# Side-chain preferences of a minibinder against a glutamyl-tRNA reductase domain protein

The starting design is a 69-residue minibinder that lays two helices across a largely helical surface of its target, a tetrapyrrole biosynthesis glutamyl-tRNA reductase dimerisation domain-containing protein from Methanogenium. All structures and binding outcomes here are computed predictions, not measurements.

Target sequence: MRVLAPAENTGMALEDILLRTGEMDHMEKLIRHRARNKSGLSPQDMLETVIHPLLDELEQHVIAEVSATEDPVHLKAVVHQWIVSRMDK

Starting design: MNIKKLFQVIVVLKIMKKIFDFFYKFLERIAKKKGYKNEKEFLDYVAKDFDKRDNSLREKLLKILAASQ

Predicted structure:
């Protein structure tokens, strides 16, 4: 029976949606925005002062969204909007 | 089993994995560009740190899924 395939294929279809370009470009812009007032950062300093805080914030955000909603199709948009909102401050 | 929540957890973990991979590549790029003296040790540390974050996130999301039963 092929009915079970939709659940497995749903994961693949959403993976196609997640592979759309643009999200990583926005993420790189966010990194540069957060580092705009900081020159000469070593790779270690970039990790500790820019990337770790961004990951902490994003991880907390996605945990909160999973806790608050059951709408799985919206999750890519949630991550995108989170990225954009951090650009505006 | 809460199918919607399971699917949600799967999607979040896939998104975050791509984000971890992106940050790793970004740090690799700037470490190589600057000729960072401890590049290999630094990138090994980053890989372990991000793997720990991925595992922690997975564990937390699976708890949310279990609580949604």
């Amino acid at each position: 029976m092929r009915v079970l395939a939709p659940a497995e294929n749903t994961g693949m279809a959403l993976e196609d949606i997640l592979l759309r370009t643009g999200e990583m470009d926005h993420m790189e812009k966010l990194i540069r925005h957060r580092a705009r007032n900081k020159s000469g950062l070593s790779p270690q300093d970039m990790l500790e002062t820019v990337i770790h805080p961004l990951l902490d914030e994003l991880e907390q955000h996605v945990i909160a969204e999973v806790s608050a909603t059951e709408d799985p199709v919206h999750l890519k948009a949630v991550v995108h909007q989170w990225i954009v909102s951090r650009m505006d401050k | 089993m809460n199918i919607k929540k399971l699917f949600q957890v799967i999607v979040v973990l896939k998104i975050m994995k791509k984000i971890f991979d992106f940050f790793y590549k970004f740090l690799e790029r700037i470490a190589k560009k600057k000729g960072y003296k401890n590049e290999k040790e630094f990138l090994d540390y980053v890989a372990k740190d991000f793997d720990k974050r991925d595992n922690s996130l997975r564990e937390k999301l699976l708890k949310i899924l279990a609580a949604s039963q």

The binder's first helix runs from the target loop around Glu70, past target Met27 and Ile31, to target Pro43. Its second helix returns along target Leu47, Leu55 and Ile63. The interface is mostly hydrophobic, with scattered hydrogen bonds and salt bridges. Each variant is made from the running best, initially this design, and compared with it.

## The interface ends and the first helix

The variant combining F42L and L61H is strongly disfavored by the calculation. At opposite ends of the binder's second helix, Phe42 originally covers target Pro43, Gln44 and Leu47, while Leu61 meets target Ile63 and Val66. The variant cannot be placed reliably on the target, so its contacts cannot show which substitution is responsible.

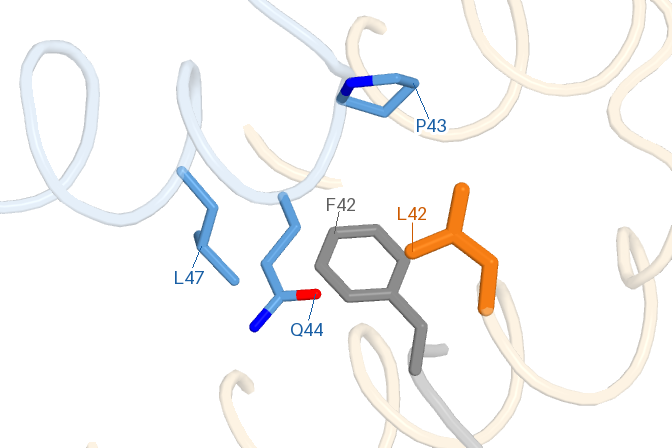
F42L beside target Pro43, Gln44 and Leu47, with the old side chain gray, the new one orange and target residues blue. In every panel, a dashed line is a polar contact in that particular model; only those that persist from model to model count as bonds in the text.

Q8R leaves the prediction essentially unchanged. Like glutamine, arginine at this early first-helix position hydrogen-bonds to the backbone of target Thr69, and it also reaches that of Val66. Binder Asn2 and Lys5 lose their hydrogen bonds to the same region, which may cancel any gain.

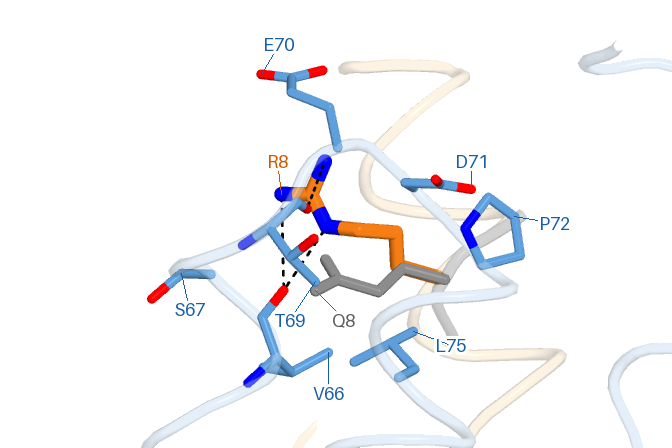
Q8R with target Val66, Thr69, Glu70 and Leu75.

The calculation is indifferent to K18T with I19V. In the middle of the first helix, threonine gives up the lysine's contact with target Leu19, while valine still reaches target Met27 and Leu58. Shorter side chains appear tolerable here.

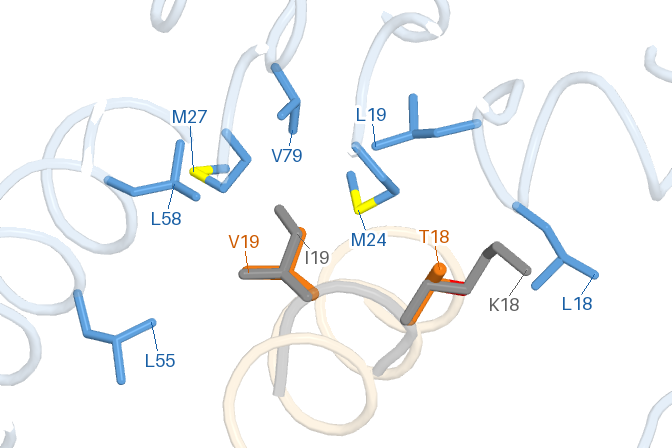
K18T and I19V near target Leu19, Met27 and Leu58.

Pairing I15S with K34I also makes little difference. Binder Ile15 rests against target Leu18 and Val79, whereas serine only grazes target Leu18 and Leu19. At the helix's far end, isoleucine takes over the lysine's contact with target Pro43. The contacts do not explain why the lost packing is tolerated.

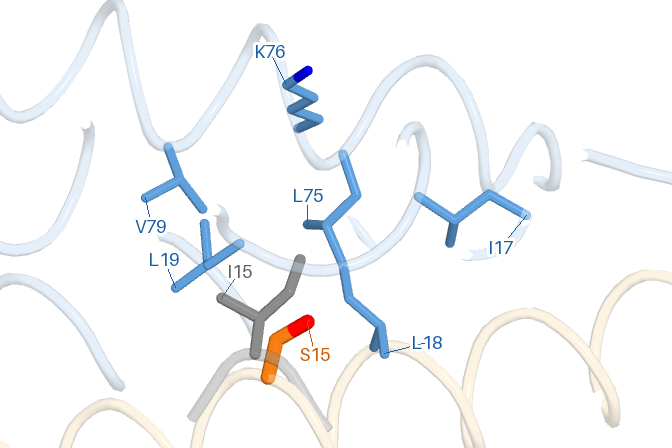
I15S among target Leu18, Leu19 and Val79.

I64T is neither favored nor disfavored. Late in the second helix, binder Ile64 touches target Val66 and Ser67, and threonine retains only the latter contact.

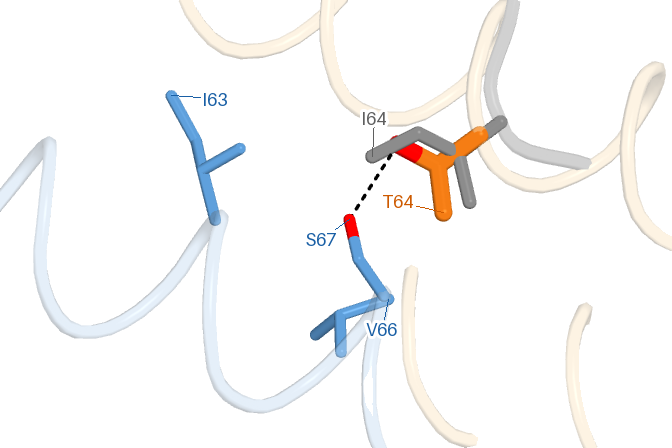
I64T beside target Ile63, Val66 and Ser67.

I64V likewise comes out level with the running best, still the starting design. Valine also keeps target Ser67 and loses Val66. Since polar and nonpolar replacements behave alike, the isoleucine's extra reach probably contributes little.

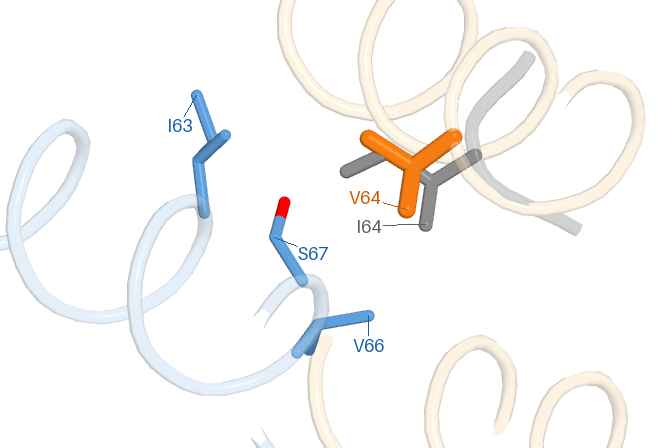
I64V beside target Ile63, Val66 and Ser67.

## Around target Pro43 and along its helix

The calculation favors I30Y, and this variant becomes the running best. Late in the first helix, tyrosine preserves the isoleucine's packing against target Pro43 and Met46 and extends to target Leu41, a loop residue, hydrogen-bonding to its backbone. A ring tipped with a hydroxyl plausibly suits this boundary between hydrophobic side chains and accessible backbone. A new salt bridge between binder Lys18 and target Asp16 may also help.

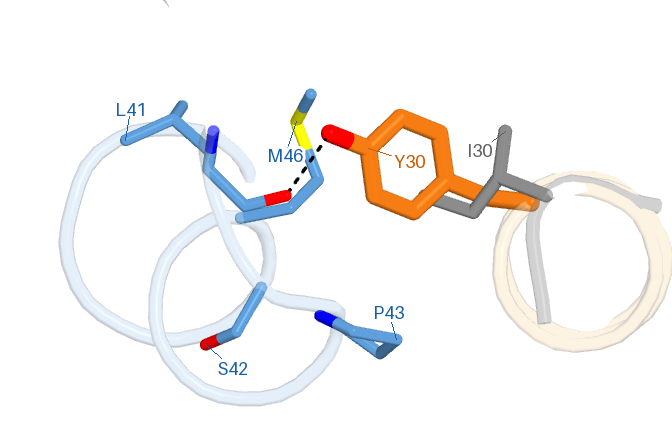
I30Y with target Leu41, Pro43 and Met46.

Together, I15V and R53V are strongly disfavored. Binder Arg53, in the second helix, lies against target Leu55 and forms salt bridges with target Asp56 and Glu59. Valine there makes no lasting contact, and the binder shifts on the target. Binder position 15 touches only lightly before and after, so the arginine's loss is the likelier cause, although this pair cannot establish it.

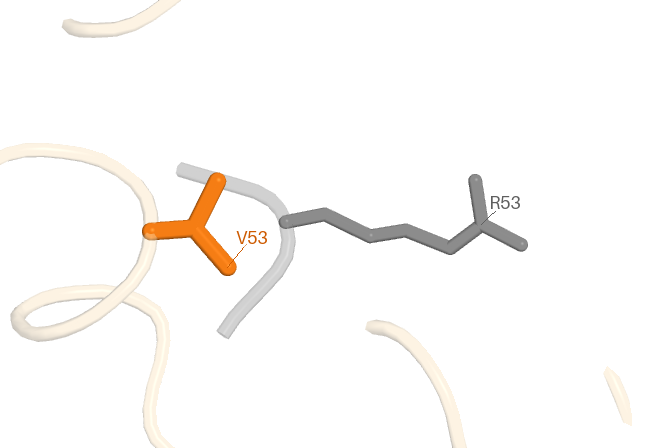
R53V, with the old binder laid onto the new pose and no target residue near enough to draw.

R53F alone is also heavily disfavored by the calculation. The ring settles against target His52 and Leu55 but cannot replace the salt bridges. Hydrophobic contact thus seems a poor substitute for a positive charge beside this acidic patch.

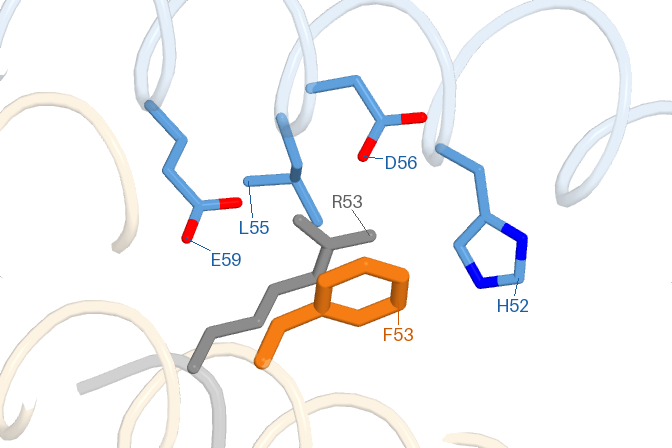
R53F facing target His52, Leu55, Asp56 and Glu59.

The calculation disfavors L27Y. Tyrosine keeps the first-helix leucine's contacts with target Met46, Leu47 and Ile51 and adds a hydrogen bond to the backbone of target Pro43. Packing rearranges elsewhere, however, with binder Phe26 losing target Met46. The larger side chain may fit this hydrophobic site poorly despite its new bond.

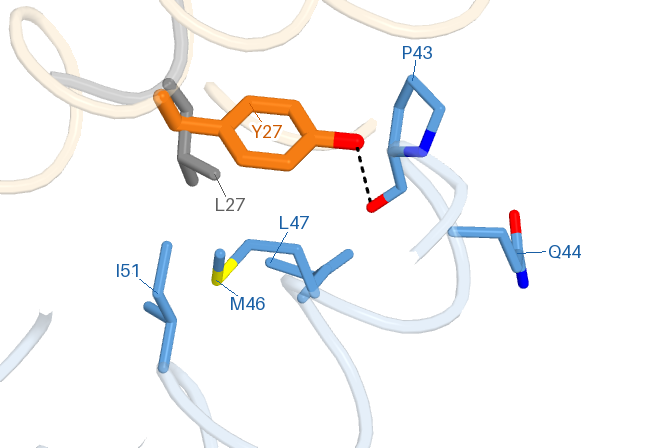
L27Y among target Pro43, Met46, Leu47 and Ile51.

## The hydrophobic center and its flanks

M16F has no appreciable effect on predicted binding. Binder Met16 touches target Leu58, and phenylalanine spreads further onto target Glu59 and Val62. Losses elsewhere, including the salt bridge from binder Lys18, may offset the wider contact.

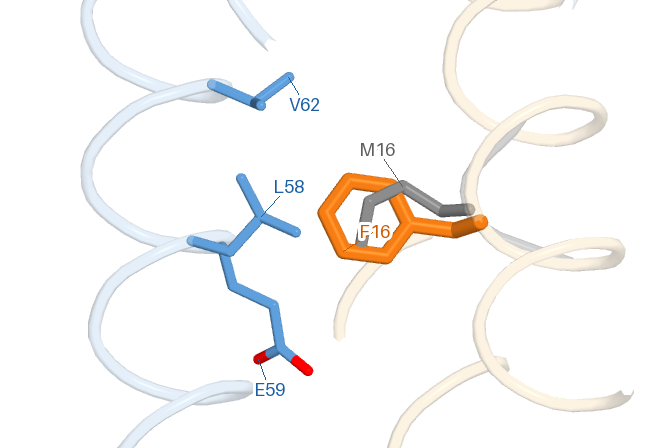
M16F against target Leu58, Glu59 and Val62.

V12A with F23I is favored by the calculation, and both join I30Y in the running best. Alanine only brushes target Val62, Val66 and Leu75, where valine made fuller contact. Isoleucine meets the same target residues as phenylalanine: Met27, Ile31, Ile51 and Leu55. Smaller side chains may let the first helix seat more comfortably, but neither substitution can be credited separately.

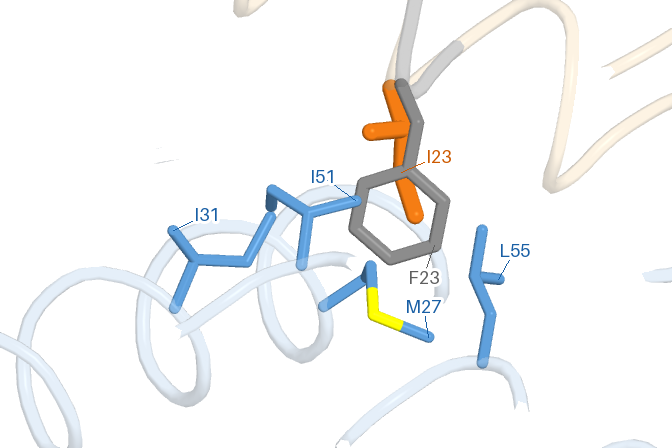
F23I among target Met27, Ile31, Ile51 and Leu55.

With F7W, the prediction holds steady. Near the start of the first helix, binder Phe7 contacts target Ile17 and Pro72, while tryptophan keeps only Pro72. The larger ring offers no evident advantage.

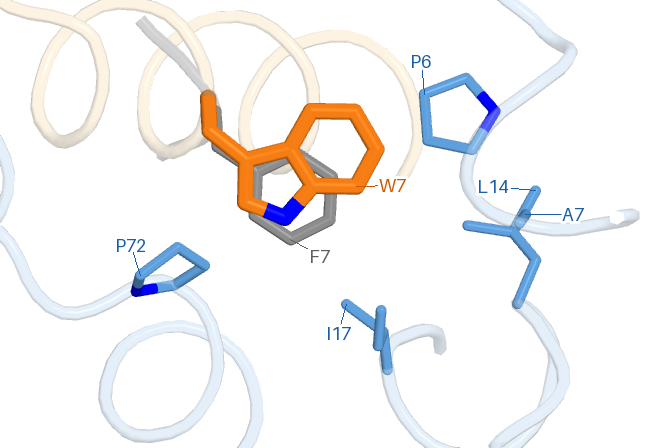
F7W near target Leu14, Ile17 and Pro72.

R29Q is similarly neutral. Binder Arg29 forms a salt bridge from the first helix to target Glu28, whereas glutamine finds no stable partner. This charge pair seems to matter much less than those of binder Arg53.

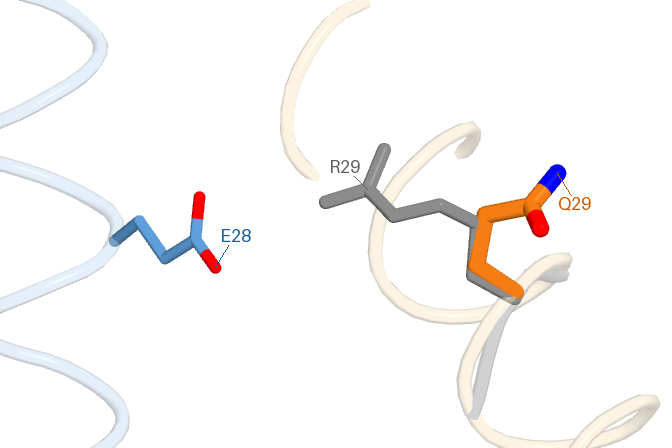
R29Q opposite target Glu28.

The combination of A12L and F50W is disfavored. Leucine turns the alanine's light touch on target Val62 into packing, and tryptophan in the second helix keeps the phenylalanine's target partners Leu47, Ile51 and Leu55. Meanwhile, binder Phe7 loses target Ile17 and Pro72. Added bulk may disturb the fit, though either substitution could be responsible.

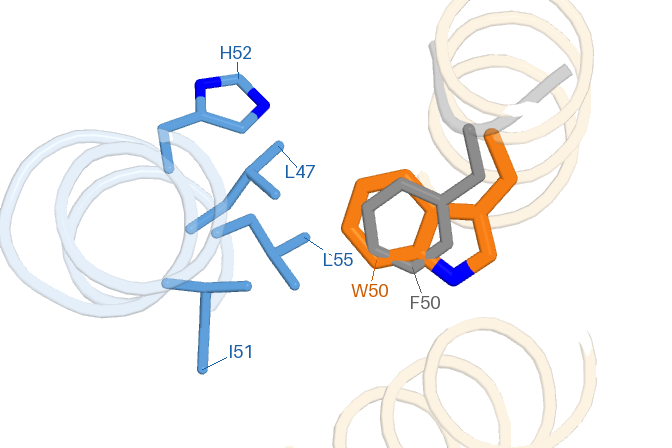
F50W against target Leu47, Ile51, His52 and Leu55.

M16L draws no preference from the calculation. Leucine contacts target Leu58 and Val62, just as methionine does in the running best. Taken with M16F, this suggests a site that accepts varied hydrophobic shapes.

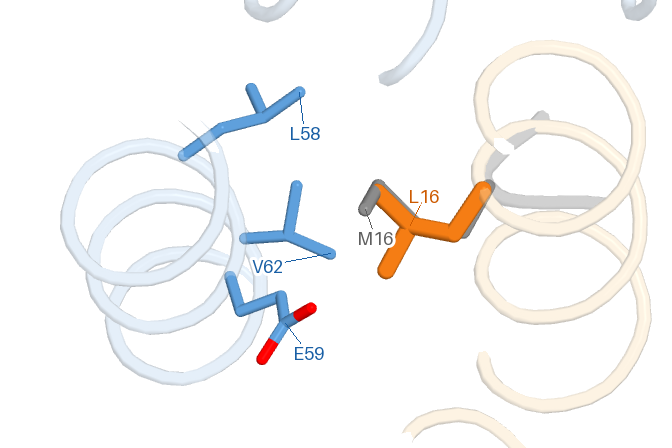
M16L against target Leu58, Glu59 and Val62.

I23W is disfavored by the calculation. Tryptophan retains target Met27, Ile31 and Leu55 but exchanges Ile51 for Leu54. Binder Val46 and Phe50 also lose their respective contacts with target Leu47 and Ile51, suggesting that a large ring at this central site displaces neighboring packing.

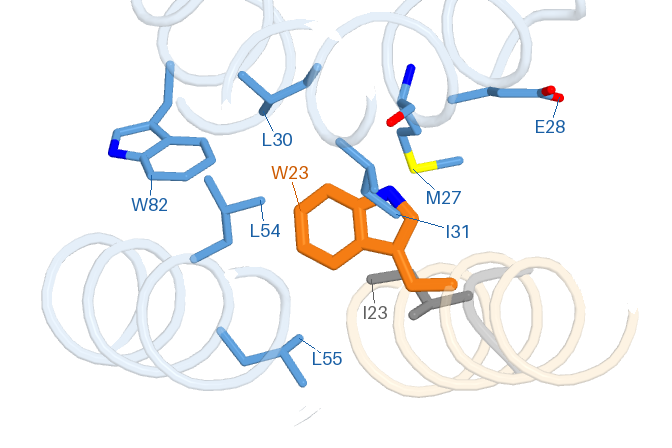
I23W among target Met27, Ile31, Leu54 and Leu55.

## The second helix opposite target Gln44 and His52

F42Q performs about as well as the running best. Glutamine keeps the ring's contact with target Pro43, loses Leu47, and hydrogen-bonds to target Ser42 and the Gln44 backbone. Polar contacts can apparently stand in for the ring. This casts suspicion on L61H in the earlier pair, although F42L remains untested alone.

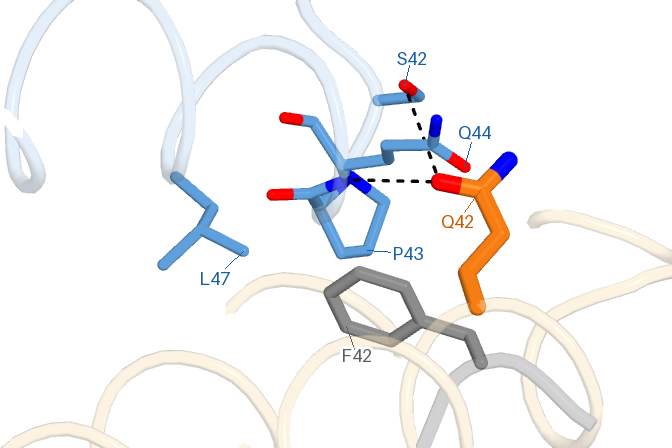
F42Q beside target Ser42, Pro43, Gln44 and Leu47.

The calculation favors D49A, which is carried forward. Binder Asp49 hydrogen-bonds to target His52, whereas alanine scarcely reaches it. Binder Arg53 now bonds to that histidine's side chain and backbone while keeping its salt bridges. Removing a negative charge one helical turn away may free the arginine to engage the target more fully.

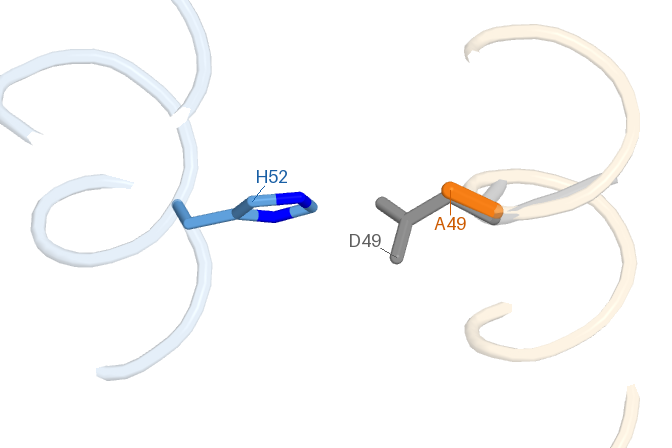
D49A beside target His52.

## The interface as a whole

The best design overall carries V12A, F23I, I30Y and D49A, and the calculation strongly favors it over the start.

Final design: MNIKKLFQVIVALKIMKKIFDFIYKFLERYAKKKGYKNEKEFLDYVAKAFDKRDNSLREKLLKILAASQ

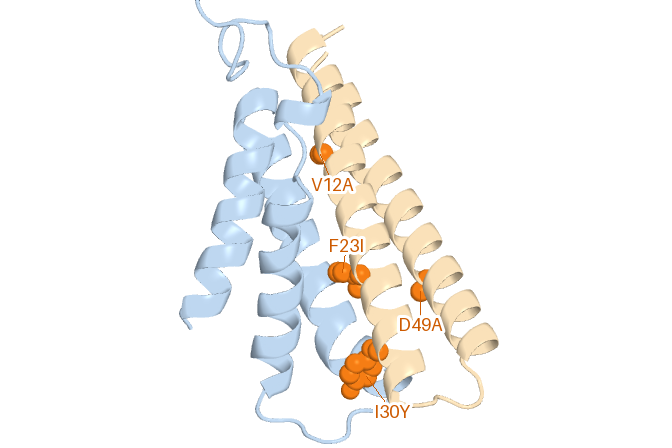
The whole final complex, with the target pale blue, the binder pale orange and side chains that differ from the start as orange spheres.

The predictions favor a hydrophobic center of moderate bulk, with binder Ile23, Leu27 and Phe50 facing the surface formed by target Met27, Ile31, Leu47, Ile51 and Leu55. Around it, they favor tyrosine at binder position 30, reaching the backbone of target Leu41, and arginine at 53, pairing with target Asp56 and Glu59. Small, uncharged alanine is preferred to aspartate at binder position 49, and alanine at 12 is favored in combination with Ile23. Binder positions 7, 8, 16, 29 and 64 tolerate the replacements tried, and 42 accepts glutamine.

For predicted binding, the changes most to be avoided are loss of binder Arg53 and the pairing of F42L with L61H. The predictions also weigh against extra bulk in the form of I23W, L27Y, or A12L together with F50W.